Student: The target is a protein listed as "protein/DNA complex catalytic motif, helix-turn-helix DNA", possibly one domain of it.

Target sequence: MKFGRLTAIKKVGTKGNGRGSKAIWLCKCDCGNEKEVLRNSLVSGTTKSCGCLEREVKATMHLTHGMAKSRIWNIWVGMRDRCSREHNKNYEKYGGKGIRVCPEWEKSFQSFYDWSIKNGYSEKLTIDRINNDGDYEPSNCRWATRKEQTRNRSITVKIPLAKIAEIEGITYQEAYKKYVLCEKPEEKRR

Starting minibinder: SNDELDLLLQVAPIYFGMIVKAKSREEKKRLAEKGIRLLKDMAAGSDERVQEEMRPAVRVLEELVQ

Here is the predicted structure of the unmutated complex.
């Protein structure tokens, strides 16, 4: 049975007094080392290697200094994923509606990073499309609070409704009830 | 854990940068394979938050060497 880099070979003892004792397993690591590990540590994921994984992570962190890019990286990866991967849980709301990431950002994290820094990125902000039907691109994106993002969506809904109301010859409020509140029969029971 | 997630989110862009800067396709592929293995090992047995961040990061590294 495999736990990260460790393959459990055999039980070699217990820790403690024999009541409430914990099984100790001899494990072989992918790097070739052996380690005796408590069963609970294997199952919980607390211990995943002989120590080689942790050393590799530490060595990786020393290759470049700082982590200034990690949140912007996460936003960039997520943005690309929800626009391009059908298995992403948000694909239907993004890629499935034809929303794309512009080629420059799609191909270049550095380009997205540079734009983000120049355009007011901070840790408290999220990426926001100005036009919710448009693509992720420099002219259609801003860094905004969650509250500002919600407010922008409401404004976008109102703009189409005004045009719909004009075309159908109905009031804005009638269009709002018809096209925004269309599931409201269930909400009225209370 | 939060520590696992923080470390994973730090490792991925480091490998991205190394792969982009590498001068040969062979070195890019070696770095991508190493980085992908490391990210998967870091996420092994971890909660869904860590898995959700690991998967797209791995895909980006794979794309760099296609």
């Amino acid at each position: 049975m495999k736990f990260g880099r460790l393959t459990a070979i055999k039980k070699v003892g217990t820790k403690g007094n024999g009541r409430g004792s914990k099984a100790i397993w001899l494990c072989k690591c992918d790097c070739g080392n052996e380690k005796e590990v408590l069963r609970n540590s294997l199952v919980s994921g607390t211990t995943k290697s002989c120590g080689c994984l942790e050393r590799e992570v530490k060595a990786t962190m020393h290759l470049t200094h700082g982590m200034a890019k990690s949140r912007i990286w996460n936003i960039w990866v997520g943005m690309r994923d929800r626009c391009s991967r059908e298995h992403n849980k948000n694909y239907e709301k993004y890629g499935g509606k034809g929303i794309r990431v512009c080629p420059e950002w799609e191909k270049s994290f550095q380009s997205f990073y540079d734009w983000s820094i120049k355009n007011g990125y901070s840790e408290k902000l999220t990426i926001d499309r100005i036009n919710n039907d448009g693509d992720y691109e420099p002219s259609n994106c801003r860094w905004a609070t969650r509250k500002e993002q919600t407010r922008n969506r409401s404004i976008t809904v109102k703009i189409p409704l005004a045009k719909i109301a004009e075309i159908e010859g109905i009031t804005y409020q009638e269009a709002y009830k018809k096209y925004v509140l269309c599931e409201k029969p269930e909400e009225k029971r209370r | 854990s939060n520590d696992e997630l923080d470390l994973l989110l730090q490792v991925a862009p480091i490998y991205f940068g190394m792969i982009v800067k590498a001068k040969s396709r062979e070195e890019k592929k070696r770095l991508a394979e190493k980085g992908i293995r490391l990210l998967k090992d870091m996420a092994a047995g971890s909660d869904e938050r860590v898995q959700e961040e690991m998967r797209p990061a791995v895909r980006v590294l794979e794309e760099l060497v296609q």

Tutor: The structures here are computed, and each verdict rests on a predicted interface, not a measured affinity.

Student: Take binder swaps Met18Gln, Asp41Glu and Gly45Ser. Met18 rests on target Leu63, Asp41 meets target Leu53 and salt-bridges Arg5, and Gly45 grazes target Ser44. Is this variant predicted to at least match the start?

Tutor: No, it falls far short, with no reliable placement on the target. A polar Gln may suit Leu63 poorly, or the longer Glu may misplace the charge. The start remains the incumbent.

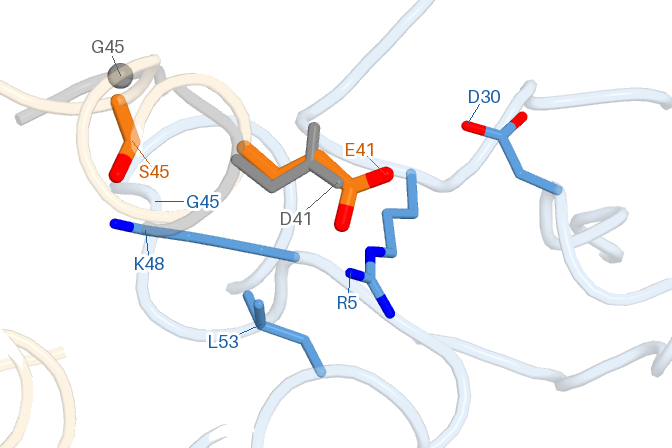
Asp41Glu and Gly45Ser overlaid on the earlier pose near target Arg5, Lys48 and Leu53, with old side chains gray, new ones orange and target residues blue. Each close-up shows one of several predicted models, with close polar atoms joined by dashes; only those that persist from model to model count as bonds in the text.

Student: Would Tyr15Asn, Arg37Lys and Glu63Tyr give a better predicted binder? Tyr15 lies against target Thr60, Arg37 sits near the like-charged target Arg5, and Glu63 pairs with target Arg80 and Arg85.

Tutor: No, a far worse one, without a trustworthy pose. Losing the ring over Thr60 or the salt bridges could each matter.

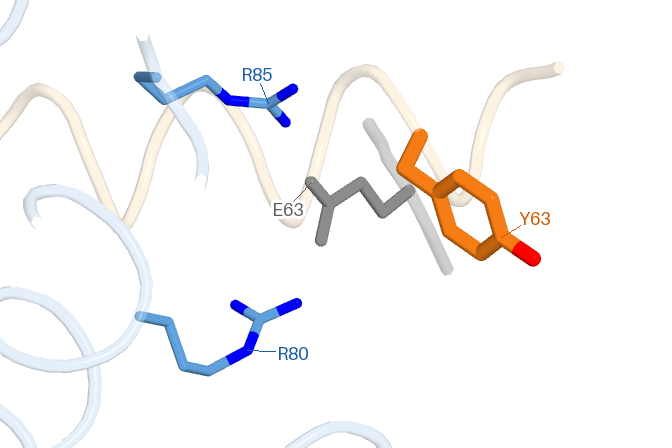
Glu63Tyr overlaid on the earlier pose, beside target Arg80 and Arg85.

Student: Assess whether Val11Trp and Phe16Leu damage binding. Val11 touches target Thr60, and Phe16 sits among target Trp73, Trp76 and Phe109.

Tutor: They do; predicted binding suffers greatly, and no convincing complex emerges. Trp may be too bulky for Val's place, and Leu lacks the flat face that suits an aromatic cluster.

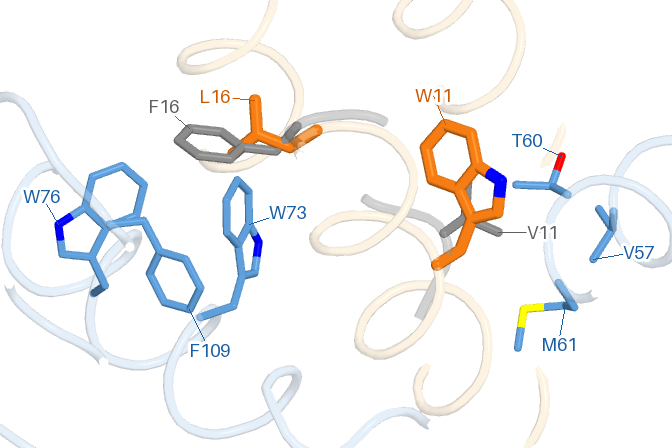
Val11Trp and Phe16Leu overlaid on the earlier pose, near target Thr60, Trp73, Trp76 and Phe109.

Student: Rate Ala12Asp, Ile14Thr and Pro56Asn: helps, hurts or neutral? They replace contacts with target Trp73, with Thr60 and Met61, and with Val77, respectively.

Tutor: The set hurts badly in the prediction, leaving the pose uncertain. Each swap puts a polar group against a largely greasy surface, which probably sheds water for little return.

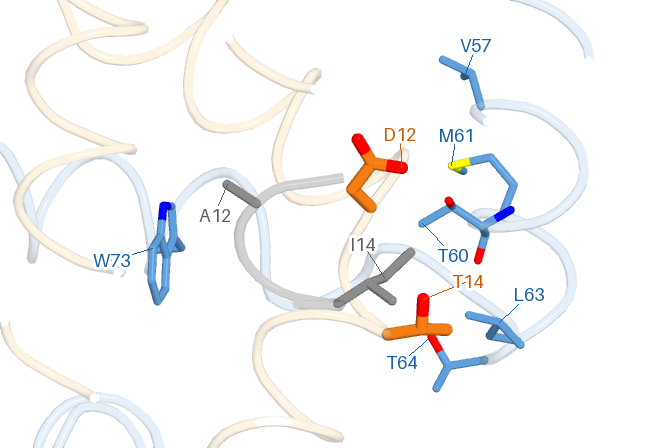
Ile14Thr and Ala12Asp overlaid on the earlier pose, near target Thr60, Met61 and Trp73.

Student: Does Ala44Phe with Pro56Met clear the incumbent's bar? Ala44, in a binder loop, makes a backbone hydrogen bond to target Lys48, and Pro56, in the third helix, touches target Val77.

Tutor: Yes, it is predicted to surpass it, and becomes the incumbent. Phe44 keeps that bond and settles against target Phe3, Gly4 and Lys48, while Met56 only brushes target Arg80. The binder shifts, its Ala57 reaching target Trp73 and its Ser46 letting go of Lys48. The ring's added burial is a plausible cause, though neither swap is tested alone.

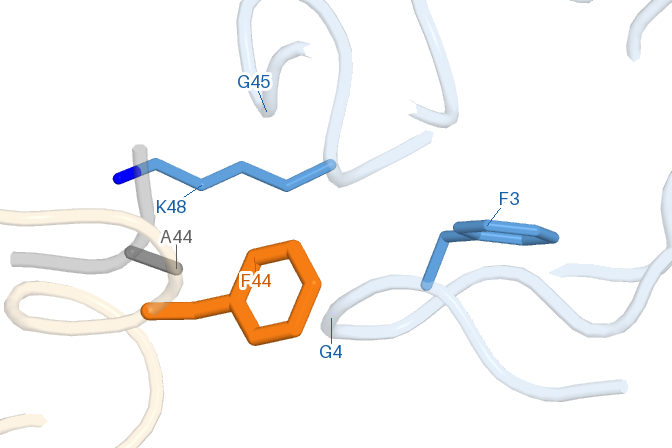
Ala44Phe beside target Phe3, Gly4, Gly45 and Lys48.

Student: Would ordering Leu9Tyr, Leu38Tyr and Asp41Gln get me something better? Leu9 skims target Trp73 and Asn74, Leu38 leans on target Glu56, and Asp41 still holds Arg5 and Leu53.

Tutor: No, a much worse binder is predicted, with no dependable pose. Gln cannot form the salt bridge, and the tyrosines may crowd the interface.

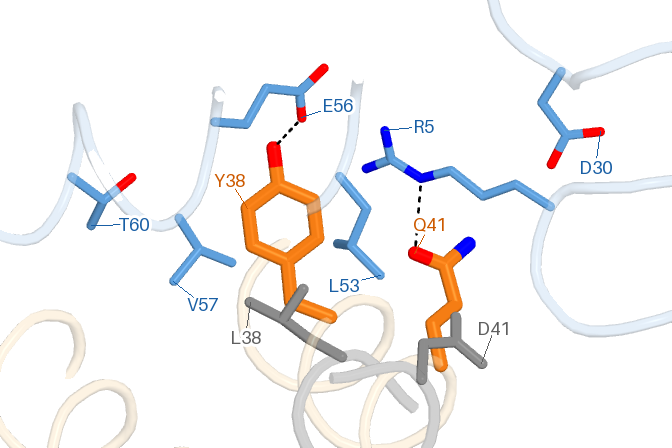
Asp41Gln and Leu38Tyr near target Arg5, Leu53 and Glu56.

Student: Do Ala12Ser, Glu53Pro and Leu64Tyr damage binding? Ala12 sits on target Trp73, Glu53 is near the like-charged target Asp81, and Leu64 just reaches target Gln110.

Tutor: They do; predicted binding suffers. None of the new residues keeps a steady contact, and binder Ala57 also leaves Trp73. Ser may suit that ring less than Ala, and proline can disturb the third helix.

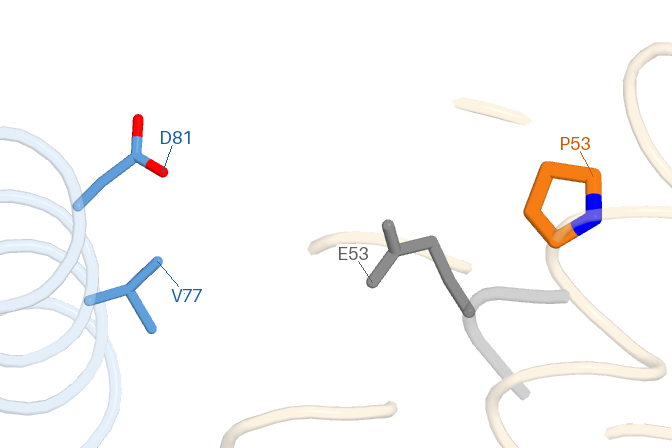
Glu53Pro near target Val77 and Asp81.

Student: How do you rate Asp3Glu, Pro13Gly and Glu63Gln? Pro13, in the first helix, presses against target Ser70 and Trp73. Asp3 and, by now, Glu63 have no lasting partner.

Tutor: Together they help in the prediction, giving a new incumbent. Gly13 only grazes those residues, Gln63 brushes target Gln110, and Glu3 stays free. Binder Leu9 gains a backbone hydrogen bond to Trp73, and binder Asp6 pairs with target Arg85, though near the like-charged Asp81. The binder's Glu4 loses its bridge to Lys48, and Ala57 leaves Trp73. Removing proline may let the helix seat differently.

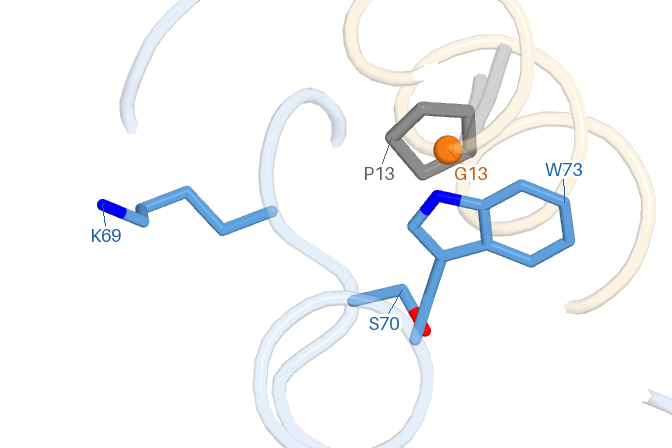
Pro13Gly beside target Lys69, Ser70 and Trp73.

Student: Is Leu5Ala, Val20Glu and Lys34Arg at least as good as the incumbent? Leu5 lies against target Arg85, Val20 has no steady partner, and Lys34 skims target Glu56.

Tutor: Yes, it is predicted to do better, and takes over. Glu20 hydrogen-bonds to target Tyr113 and binder Leu7 gains contact with target Val57, while Ala5 and Arg34 make no lasting contact. A carboxylate suits a tyrosine hydroxyl, so that bond may contribute.

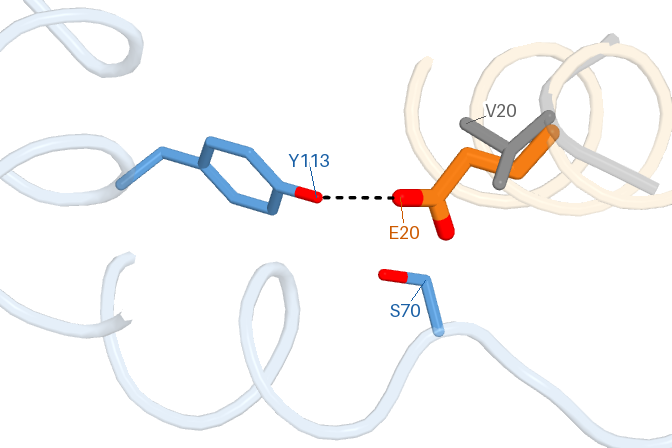
Val20Glu near target Ser70 and Tyr113.

Student: Would Asp6Lys, Gly13Phe and Phe44Tyr improve on that? Asp6 pairs with target Arg85, Gly13 grazes Ser70 and Trp73, and Phe44 covers target Phe3, Gly4, Gly45 and Lys48.

Tutor: No, the prediction is far worse. Lys6 loses the bridge and Tyr44 loses Gly45. Phe13 meets target Lys69, Ser70, Trp73 and Phe109, but the pose moves, parting binder Phe16 from Tyr113 and binder Glu53 from Arg80. Bulk at 13 may wedge the helix away, so added contact need not mean better fit.

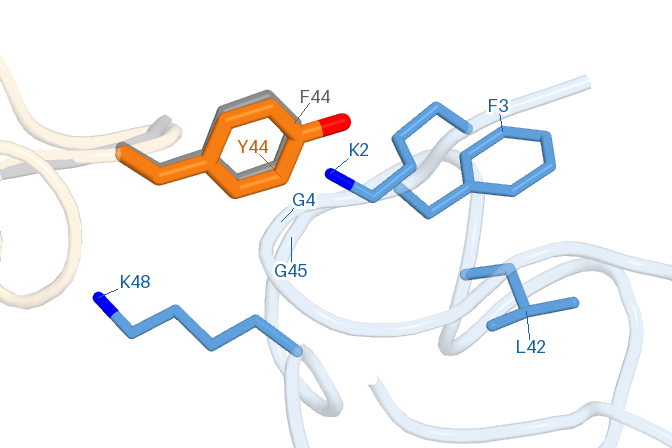
Phe44Tyr near target Phe3, Gly4, Gly45 and Lys48, with the old binder overlaid on the new pose.

Student: Assess whether Glu20Trp, Asp41Trp and Phe44Tyr do damage. Glu20 bonds to target Tyr113, Asp41 pairs with Arg5, and Phe44 covers the patch around Phe3.

Tutor: They do; predicted binding drops sharply. Trp20 lies against Tyr113 and Trp41 against target Gly4, Arg5 and Leu53, but the hydrogen bond and salt bridge are gone. Again Tyr44 misses Gly45 and binder Phe16 leaves Tyr113. Bulk seems a poor substitute for matched polar partners.

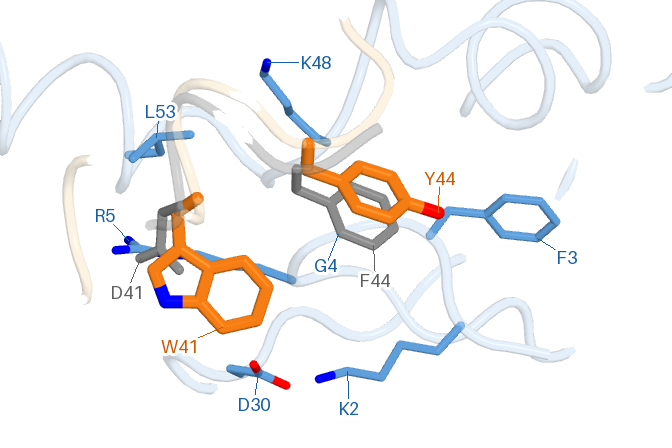
Phe44Tyr and Asp41Trp near target Phe3, Gly4, Arg5, Lys48 and Leu53.

Student: Rate Asn2His, Phe44Glu and Ala57Val. Asn2 brushes target Arg85, Phe44 has its usual patch, and Ala57 has no steady contact.

Tutor: They hurt greatly in the prediction. His2 gains contact and a backbone hydrogen bond with Arg85, and Val57 reaches target Trp73. Glu44 keeps Gly4 and the backbone bond to Lys48, but gives up Phe3 and Gly45. That lost aromatic cover probably outweighs the gains.

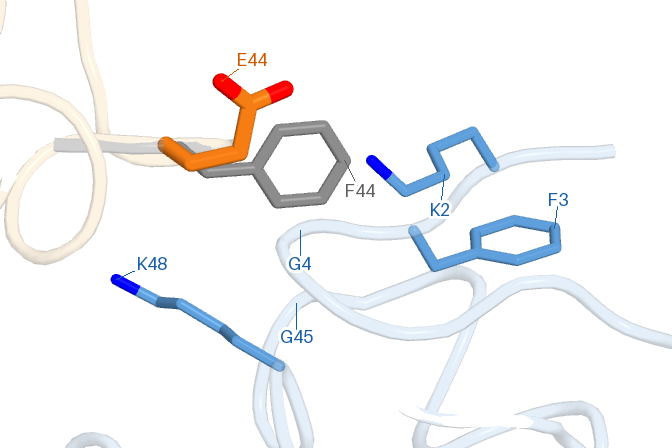
Phe44Glu beside target Phe3, Gly4, Gly45 and Lys48.

Student: Does Asp6Asn with Gly13Met clear the bar? Asp6 has its bridge to target Arg85, and Gly13 lightly meets Ser70 and Trp73.

Tutor: No, it is predicted to fall well short. Asn6 has no steady partner, and Met13 touches Ser70. Binder Leu9 and Ala12 both lose Trp73, and Phe16 loses target Phe109. This again suggests crowding at 13, but both bulky replacements came with the loss of Asp6, so the causes stay entangled.

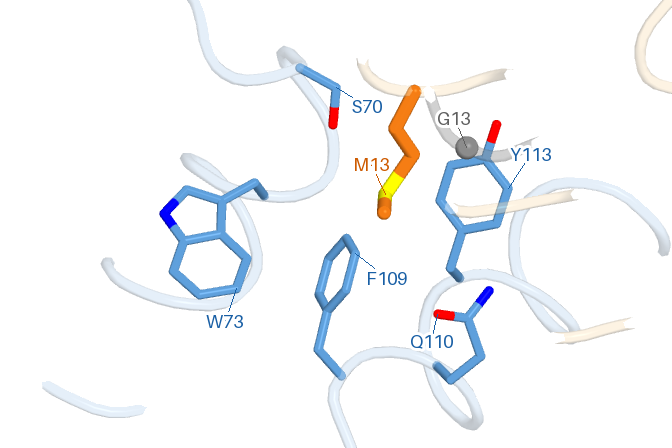
Gly13Met near target Ser70, Trp73 and Phe109.

Student: Would ordering Ala12Gly, Phe44Arg and Met56Leu give me a better binder? Ala12 rests on target Trp73, Phe44 on the Phe3 patch, and Met56 now on target Trp76.

Tutor: No, a far worse one, by prediction. Gly12 hardly reaches Trp73, and Leu56 leaves Trp76. Arg44 touches Gly4 and bonds to its backbone, but abandons Phe3 and sits against the like-charged target Lys2. Binder Glu4 and Ser46 regain Lys48, apparently too little to repay the lost nonpolar contacts.

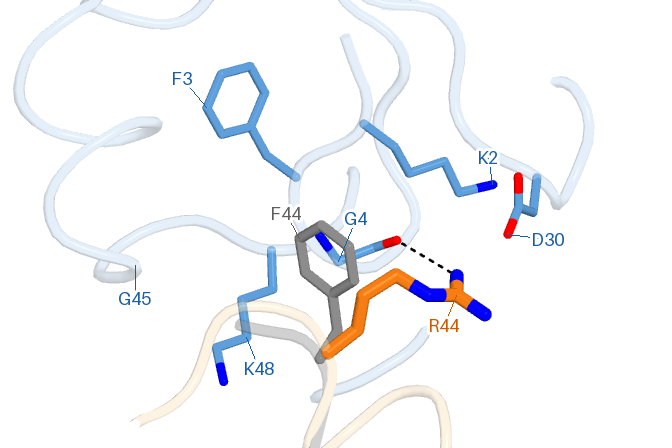
Phe44Arg near target Lys2, Phe3, Gly4 and Lys48.

Student: Do Asp41Asn, Ala57Ser and Val60Ile harm binding? Asp41 holds target Arg5 and Leu53, Ala57 is unpartnered, and Val60 touches target Phe109.

Tutor: They do; predicted binding suffers heavily. Asn41 keeps both neighbours, with a hydrogen bond replacing the salt bridge. Ser57 skims Trp73, and Ile60 adds Trp73 to Phe109. Such modest contact changes hardly explain the size of the drop, though the missing charge is a suspect.

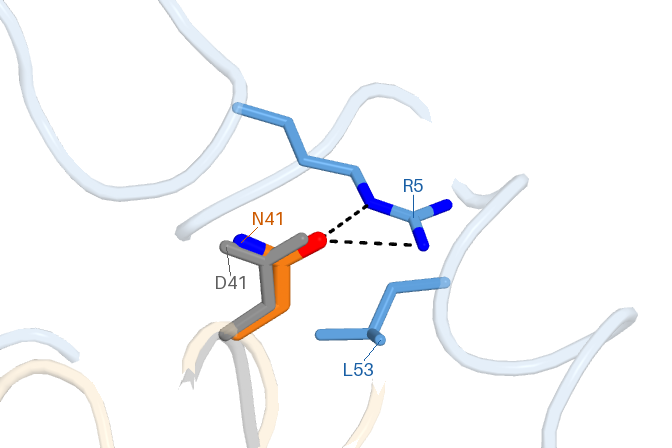
Asp41Asn beside target Arg5 and Leu53.

Student: Helps, hurts or neutral: Ile14Leu, Phe16Tyr and Leu38His? Ile14 lies on target Thr60, Met61 and Thr64, Phe16 among target Ser70, Trp73, Phe109 and Tyr113, and Leu38 on target Glu56.

Tutor: The prediction says they hurt severely, and no credible pose remains. The first two look conservative, but a snug site may reject altered branching or an extra hydroxyl. His38 could equally be responsible.

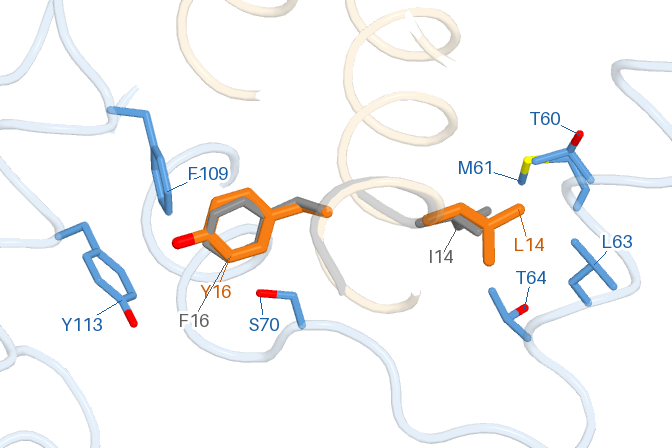
Phe16Tyr and Ile14Leu overlaid on the earlier pose, near target Thr60, Met61, Thr64, Phe109 and Tyr113.

Student: Does Leu7Arg, Met54Arg and Arg55Glu at least match the incumbent? Leu7 touches target Val57 and Met61, while Met54 and Arg55 have no steady contact.

Tutor: No, it is predicted to fall short. Arg7 forms a salt bridge to target Glu54 and keeps Met61, but loses Val57. The other two stay unpartnered. An exposed ion pair may be worth less than the greasy contact it replaces.

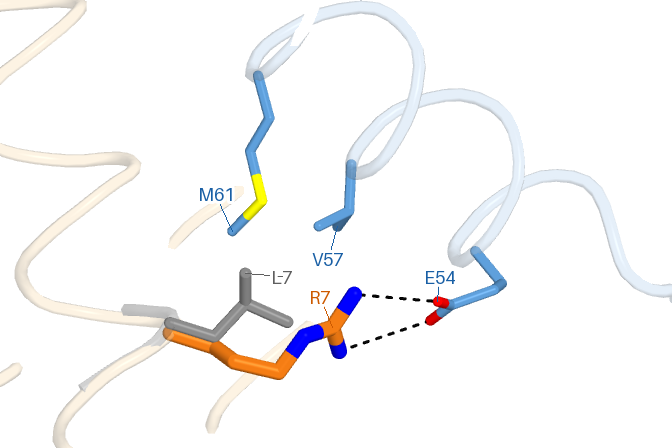
Leu7Arg near target Glu54, Val57 and Met61.

Student: Which design comes out best overall?

Tutor: The incumbent carrying Asp3Glu, Leu5Ala, Pro13Gly, Val20Glu, Lys34Arg, Ala44Phe, Pro56Met and Glu63Gln. It is predicted to be far better than the start, with a confidently modelled interface.

Its sequence: SNEEADLLLQVAGIYFGMIEKAKSREEKKRLAERGIRLLKDMAFGSDERVQEEMRMAVRVLEQLVQ

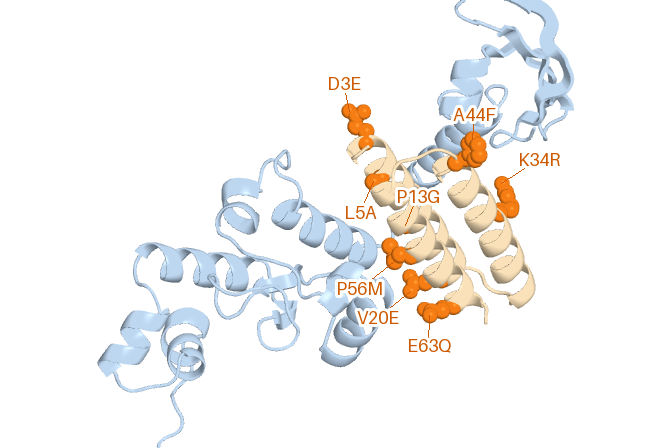
The whole final complex, with the target pale blue, the binder pale orange and side chains that differ from the start as orange spheres.

Student: So what does this target want from a binder?

Tutor: The predictions favor a close-fitting, mostly nonpolar first helix: Leu7 and Ile14 along the target's Val57-to-Thr64 stretch, Tyr15 on Thr60, Met18 on Leu63, a small Ala12 against Trp73 with Gly13 beside it, and Phe16 among Trp73, Phe109 and Tyr113. They also favor Phe44 over target Phe3 and Gly4, with binder Met56 and Val60 against Trp76 and Phe109.

Around these, they favor binder acids with specific target partners: Asp41 with Arg5, Asp6 with Arg85, Glu53 with Arg80 and Glu20 with Tyr113.

They disfavor bulk at binder position 13, polar groups at 12, charge or a hydroxyl at 44, and replacing Phe16 or Asp41, even with close relatives. Every variant combines swaps, so these preferences are inferences, best supported where a pattern recurs, as at 41 and 44.